# Mutating a minibinder against an IraD/Gp25-like protein

The target was a bacterial IraD/Gp25-like domain-containing protein.

Target sequence: MRGMCAVTGKPSAGYAHLKQSISDILTTPIGSRVMRRQYGSDIPDLIDAPMNGETVIDVFAAVAVALDRWEPRFRLDQIYVLSATAGHMEIGLEGEYLPEGKPIKLERIVLS

Starting binder sequence: QSPDEEIIRLAMQVARKFGIPSSERRALMRMILLYYEKGIFPDLEKVSHERVFRSFEEWKKQQ

The two are predicted to dock like this:
């Protein structure tokens, strides 16, 4: 039992839960939750647009705004595009996990 | 590597250093992109955060 806590433990469990929270925020269309109409991001609406420089910048800005609003444990420093196809983008995030005050990378966040 | 990735890094650093609110981050990123394309910021890794901030304050006055 303790080994499972250690495997999913402080660094892994905190980051896995953080990554899941971030993925949920970014993939939830604003207005789609009954009890929290402002929760989510503009990303589901943006991702179907052609991937040009302005669209990518708009996605980056939407990530930054949504996480600043809904994920106070994470301070965003950088976004990496890992892959992008029509209606599907995979990103990595670099930033600070504020409860521990240390830099972290979150990889393979899928936006679709 | 990509200018888009450099723009987001630069924008986040400048916004944190100079207290730019999240409501202005899209405008900041778009200005950095425009100034990169015009050659005003030809090397996003070398432009100082203060120059970016001062440019953004001037750019906002022109809007």
């Amino acid at each position: 039992m303790r080994g499972m806590c250690a495997v999913t433990g402080k660094p892994s469990a905190g980051y896995a839960h953080l990554k899941q929270s971030i993925s949920d925020i970014l993939t939830t269309p604003i207005g789609s939750r009954v009890m929290r109409r402002q929760y989510g991001s503009d990303i589901p609406d943006l991702i179907d647009a052609p991937m040009n420089g302005e669209t990518v910048i708009d996605v980056f800005a939407a990530v930054a705004v949504a996480l600043d609003r809904w994920e106070p444990r994470f301070r965003l420093d950088q976004i990496y595009v890992l892959s992008a196809t029509a209606g599907h983008m995979e990103i990595g995030l670099e930033g600070e996990y504020l409860p521990e005050g240390k830099p972290i990378k979150l990889e393979r966040i899928v936006l679709s | 590597q990509s200018p888009d990735e450099e723009i987001i890094r630069l924008a986040m650093q400048v916004a944190r250093k100079f207290g730019i609110p999240s409501s202005e981050r899209r405008a900041l990123m778009r200005m950095i992109l425009l100034y990169y394309e015009k050659g005003i910021f030809p090397d996003l890794e070398k432009v100082s955060h203060e120059r970016v901030f001062r440019s953004f304050e001037e750019w906002k006055k022109q809007q």

Every structure and effect described here came from computational prediction, not measurement.

## The target's helix and neighboring strand

The first variant changed binder Met29 to Gln, in helix 2, and was computed to be unfavorable. Methionine had rested against Phe60 and Ala61 on the target's helix. The variant could not be placed reliably, so its contacts were unknown, but a polar amide probably suited that nonpolar patch poorly.

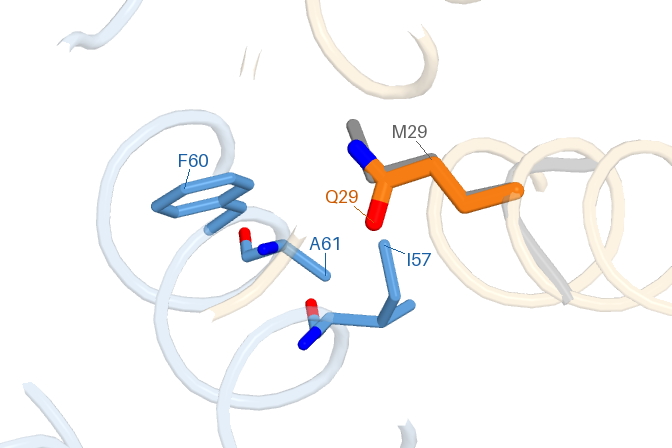
Met29 to Gln, laid onto the earlier design's pose, with the old side chain in gray, the new one in orange, and target Ile57, Phe60 and Ala61 in blue. The close-ups each come from a single predicted structure, whose polar contacts are dashed; the description keeps to bonds found in a majority of the models.

Ser22 to Tyr and Arg26 to Lys, both in binder helix 2, together underperformed the starting design in silico. Ser22 had touched target Asp68, while Arg26 had lain against target Ala61 and formed a salt bridge with Asp58. No dependable pose emerged. Either the bulk of tyrosine or the shorter reach of lysine could have been responsible.

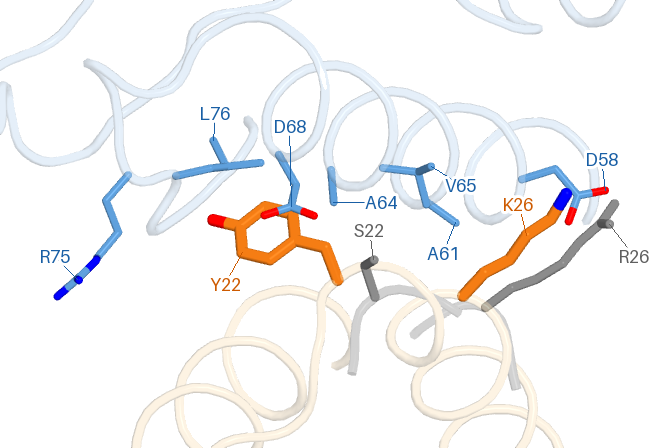
Ser22 to Tyr and Arg26 to Lys, with target residues including Asp58, Ala61 and Asp68.

With Arg9 to Gln, in binder helix 1, predicted binding was reduced. Arginine had leaned on Gln78 in the target's strand. The variant's placement was uncertain, and that old contact did little to explain the loss.

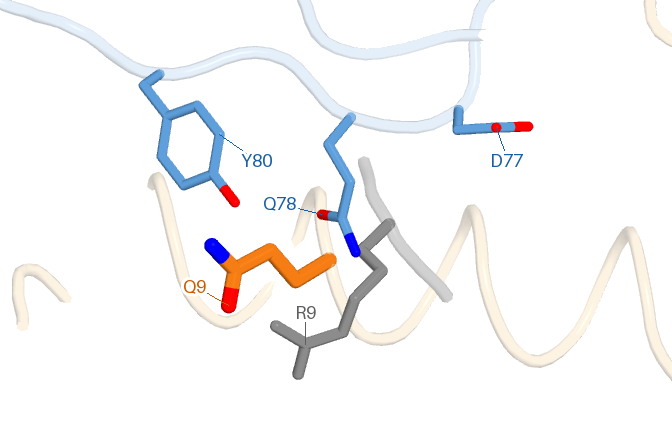
Arg9 to Gln, near target Asp77, Gln78 and Tyr80.

Pairing Arg26 to Met with Arg30 to His in binder helix 2 was expected to hurt. Both arginines had formed salt bridges with target Asp58. There was no trustworthy pose to inspect, but methionine and a mostly neutral histidine would plausibly leave that carboxylate without a charged partner.

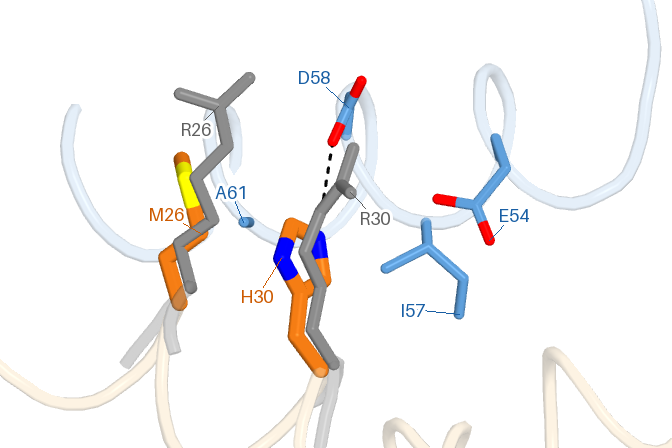
Arg26 to Met and Arg30 to His, with target Glu54, Ile57, Asp58 and Ala61.

Changing binder Met29 to Val was expected to give a weaker binder, so the starting sequence remained the best design so far. Again the complex could not be modelled with confidence. Valine is nonpolar but short and branched near the backbone, so it may have failed to reach target Phe60 and Ala61, or sat less comfortably in the helix.

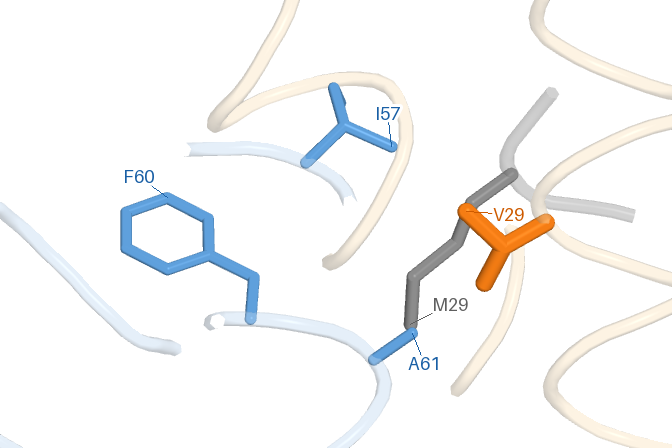
Met29 to Val, beside target Ile57, Phe60 and Ala61.

Arg16 to Tyr, in binder helix 1, was computed to be favorable. Arginine had made a salt bridge with target Asp77, but it had also pressed against the similarly charged target Arg75. Tyrosine kept the hydrogen bond to the backbone of target Leu76 and lay against both Arg75 and Leu76. Relief of charge repulsion, together with the ring's packing, apparently outweighed the lost salt bridge. Tyr16 was carried forward.

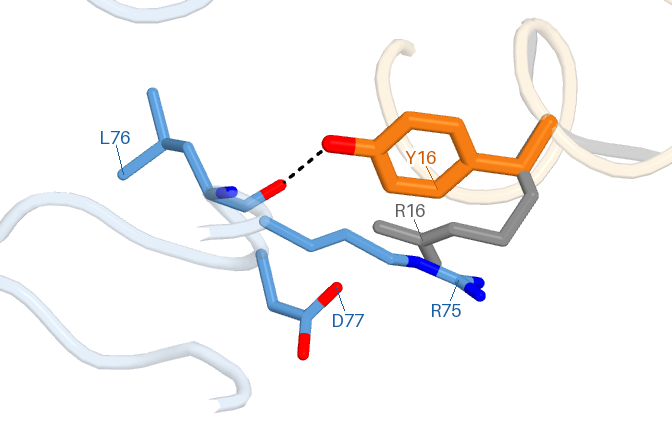
Arg16 to Tyr, with target Arg75, Leu76 and Asp77.

## The near end of the target's helix

The next variant combined Asp4 to Leu in binder helix 1 with Leu34 to Glu in helix 2, and predicted binding was greatly improved. Asp4 had held a charge against target Val56 and Phe60, whereas leucine offered a nonpolar surface to Gly53, Val56 and Ile57. Position 34 had no consistent target contact before or after. Elsewhere, binder Arg30 gained contact with target Ile57, and binder Ser22 lost its contact with target Asp68.

The better chemical match at position 4 was a natural explanation, but neither mutation was tested alone, and Glu34 could have acted indirectly. Both entered the best design so far.

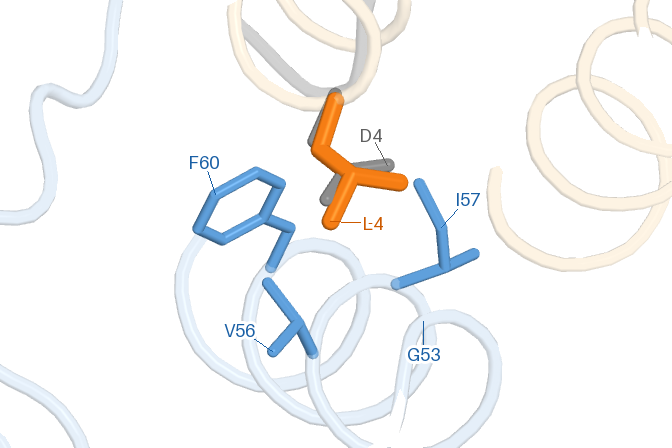
Asp4 to Leu, with target Gly53, Val56, Ile57 and Phe60.

Leu33 to Lys, in binder helix 2, was computed to be strongly unfavorable. Leucine had only grazed target Gly53, Glu54 and Ile57, while lysine settled against Gly53 and Ile57. Contacts shifted widely: binder Met29 traded target Phe60 for Ile57, and binder Ile7 and Met12 lost target Ile57 and Ala64, respectively. Gains such as a salt bridge from binder Arg30 to target Glu54 did not compensate. A charge beside the nonpolar patch may have disturbed how the helices sat, and Leu33 stayed.

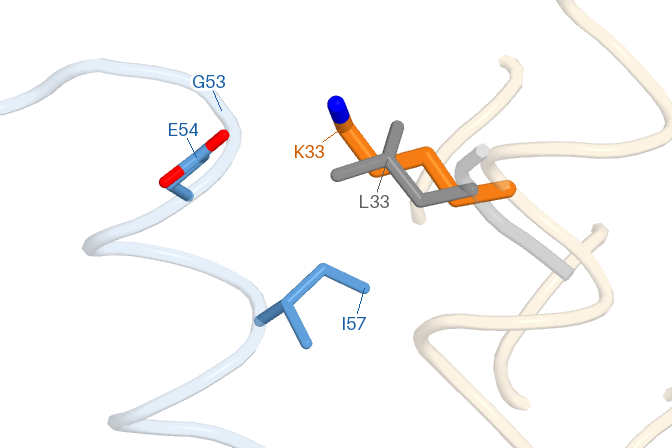
Leu33 to Lys, near target Gly53, Glu54 and Ile57.

## The nonpolar surface between helix and strand

A variant carrying Ile8 to Phe in binder helix 1 and Met29 to Leu in helix 2 outperformed the best design so far in silico. Ile8 had contacted target Phe60 and Ile79. The larger ring kept these and added Ala64, Leu76 and Gln78, spanning helix and strand. Leu29 preserved methionine's contacts with target Phe60 and Ala61 and added Ile57.

Nearby, binder Arg9 picked up target Gln78 and a salt bridge with Glu94, and binder Met12 reached target Leu76, although binder Ile7 lost target Ile57. Fuller nonpolar packing probably explained the gain, but the credit could not be divided. Both mutations were kept.

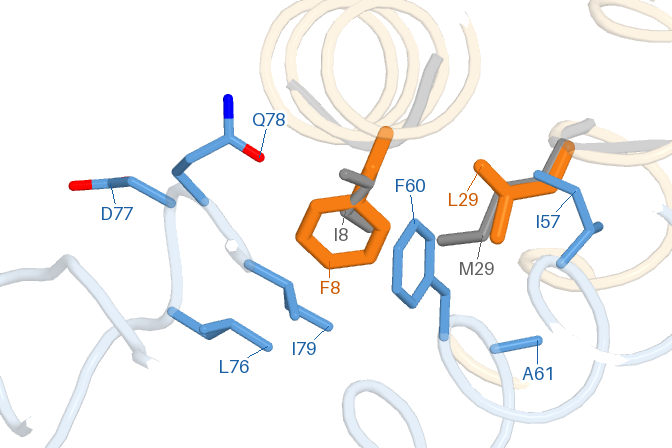
Ile8 to Phe and Met29 to Leu, with target residues including Ile57, Phe60, Ala61, Leu76 and Ile79.

Met12 to Val in binder helix 1, made with Arg26 to His in helix 2, was expected to hurt. Valine touched target Asp77 instead of Ala64 and Leu76. Histidine stayed against target Asp58 and Ala61, but offered a hydrogen bond where there had been a salt bridge. The bridge from binder Arg9 to target Glu94 also disappeared. Poorer packing, weaker charge pairing or both could have mattered, and the pair was dropped.

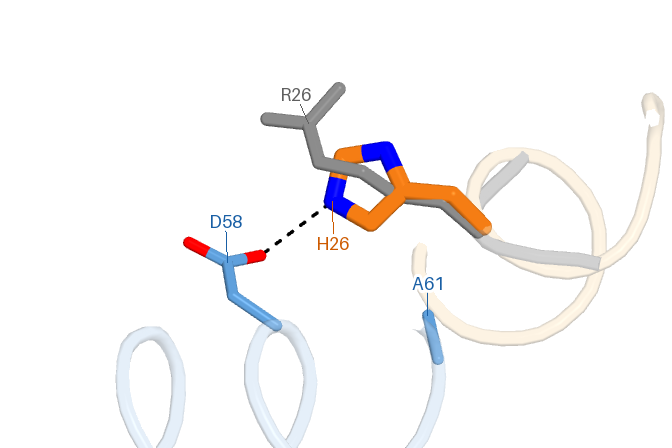
Arg26 to His, with target Asp58 and Ala61.

When binder Met12 was changed to Arg alone, predicted binding was sharply reduced. Arginine formed a hydrogen bond to the backbone of target Leu76, but gave up methionine's packing against Ala64 and Leu76 and brought a positive charge close to Arg75. Binder Glu5, Arg9 and Tyr16 also lost their respective interactions with target Gln78, Glu94 and Arg75. As at position 16, repulsion seemed a likely cost. Met12 was retained.

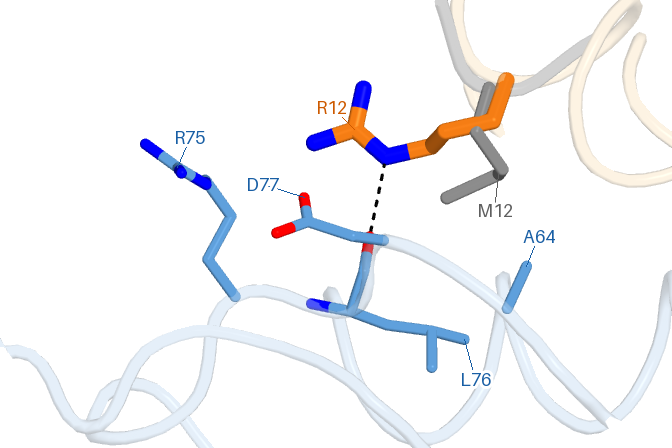
Met12 to Arg, with target Ala64, Arg75, Leu76 and Asp77.

Leu4 to Trp, in binder helix 1, underperformed in silico and was not kept. In the best design so far, leucine touched target Val56 and Ile57, and tryptophan extended this to Gly53 and Phe60. The contacts did not explain the result, though the large, rigid ring may have fitted awkwardly.

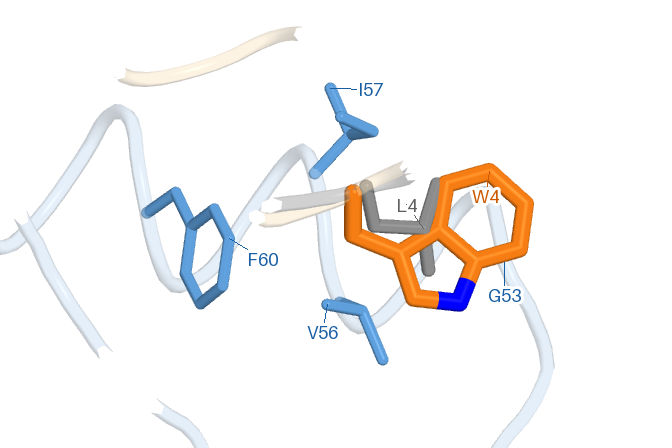
Leu4 to Trp, beside target Gly53, Val56, Ile57 and Phe60.

## The charged flanks and the core between them

With Arg9 to Trp in binder helix 1 and Arg30 to Lys in helix 2, predicted binding was essentially unchanged. Tryptophan lay against target Asp77 and Gln78, without arginine's salt bridge to Glu94. Lysine maintained the bridge to target Asp58 but lost the packing against Glu54 and Ile57. Binder Glu5 also lost its backbone hydrogen bond to target Gln78. The mutations may have been individually harmless or may have offset each other. Neither was adopted.

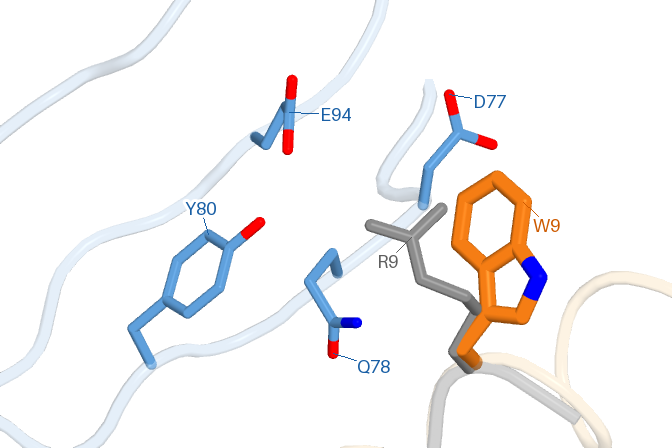
Arg9 to Trp, with target Asp77, Gln78, Tyr80 and Glu94.

Binder Arg9 to Ala was computed to be about neutral. Alanine scarcely reached target Asp77 and Gln78, and both the bridge to target Glu94 and the backbone hydrogen bond between binder Glu5 and target Gln78 were lost. These interactions therefore seemed dispensable here. The earlier glutamine result may have reflected a less tolerant starting interface. With no gain from the change, Arg9 stayed.

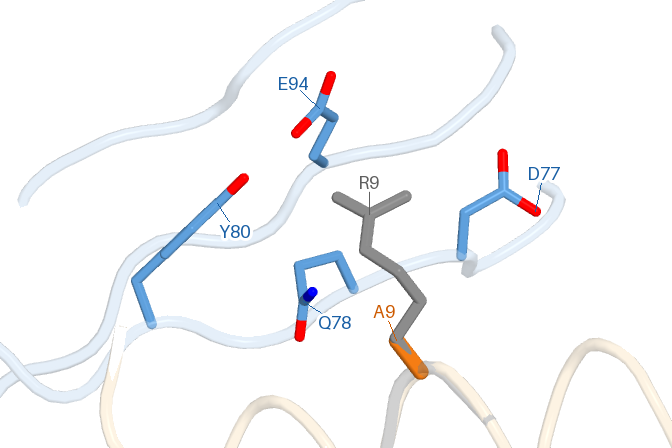
Arg9 to Ala, with target Asp77, Gln78, Tyr80 and Glu94.

Arg26 to Val, in binder helix 2, was expected to give a weaker binder. Valine still touched target Ala61 but lost all contact with Asp58, while binder Met12 and Arg30 slipped off target Leu76 and Ile57, respectively. Because this variant isolated position 26, it gave the clearest support for a long, charged side chain there. Arginine was retained.

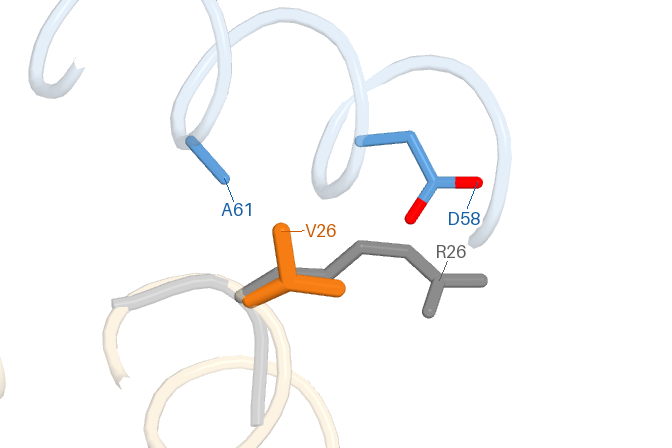
Arg26 to Val, near target Asp58 and Ala61.

Combining Phe8 to Tyr in binder helix 1 with Arg26 to Ala in helix 2 was expected to hurt greatly. Tyrosine kept most of phenylalanine's contacts but lost target Ala64. Alanine gave up the bridge to target Asp58 and only brushed Ala61, and binder Met12 lost target Ala64 and Leu76. A hydroxyl in a nonpolar site may have compounded the missing salt bridge, although the two effects were not separated. Neither mutation was kept.

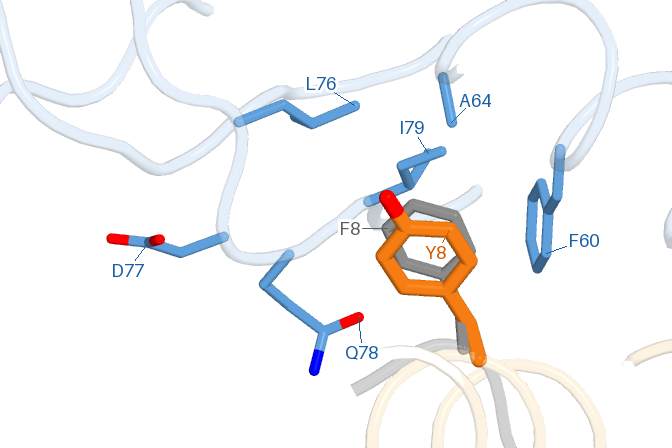
Phe8 to Tyr, with target residues including Phe60, Ala64, Leu76 and Ile79.

## The whole interface

The best design overall carried Asp4 to Leu, Ile8 to Phe, Arg16 to Tyr, Met29 to Leu and Leu34 to Glu. It far outperformed the starting design in silico, and its interface was predicted with confidence.

Final binder sequence: QSPLEEIFRLAMQVAYKFGIPSSERRALLRMILEYYEKGIFPDLEKVSHERVFRSFEEWKKQQ

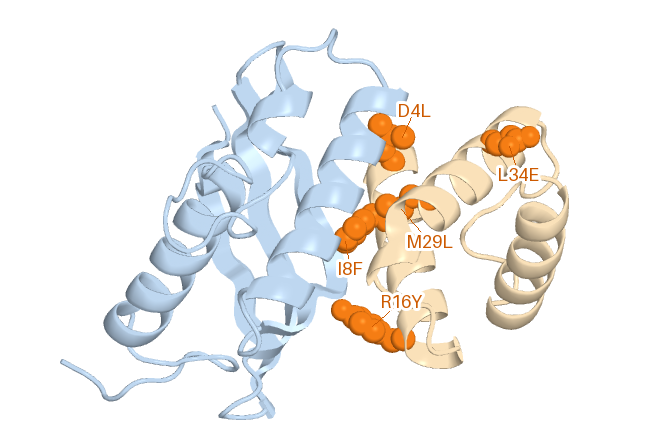
The final complex, with the target in pale blue, the binder in pale orange, and side chains that differ from the start as orange spheres.

The predictions favored a nonpolar binder face covering target Val56, Ile57, Phe60, Ala61, Ala64 and Leu76. That meant leucine at binder positions 4 and 29, phenylalanine at 8 and methionine at 12, although the leucines and phenylalanine each arrived alongside another mutation. Around this core, they favored a neutral tyrosine at 16, hydrogen bonded to the target's strand, and arginine at 26 facing target Asp58. Binder position 30 appeared to accept either arginine or lysine, and position 9 was tolerant in the improved design.

The predictions disfavored positive charge near target Arg75, lysine at binder position 33, glutamine or valine at 29, tryptophan at 4, and replacing Arg26. Extra contacts alone did not ensure better predicted binding, which seemed to depend more on matching each side chain's size and polarity to the surface opposite it.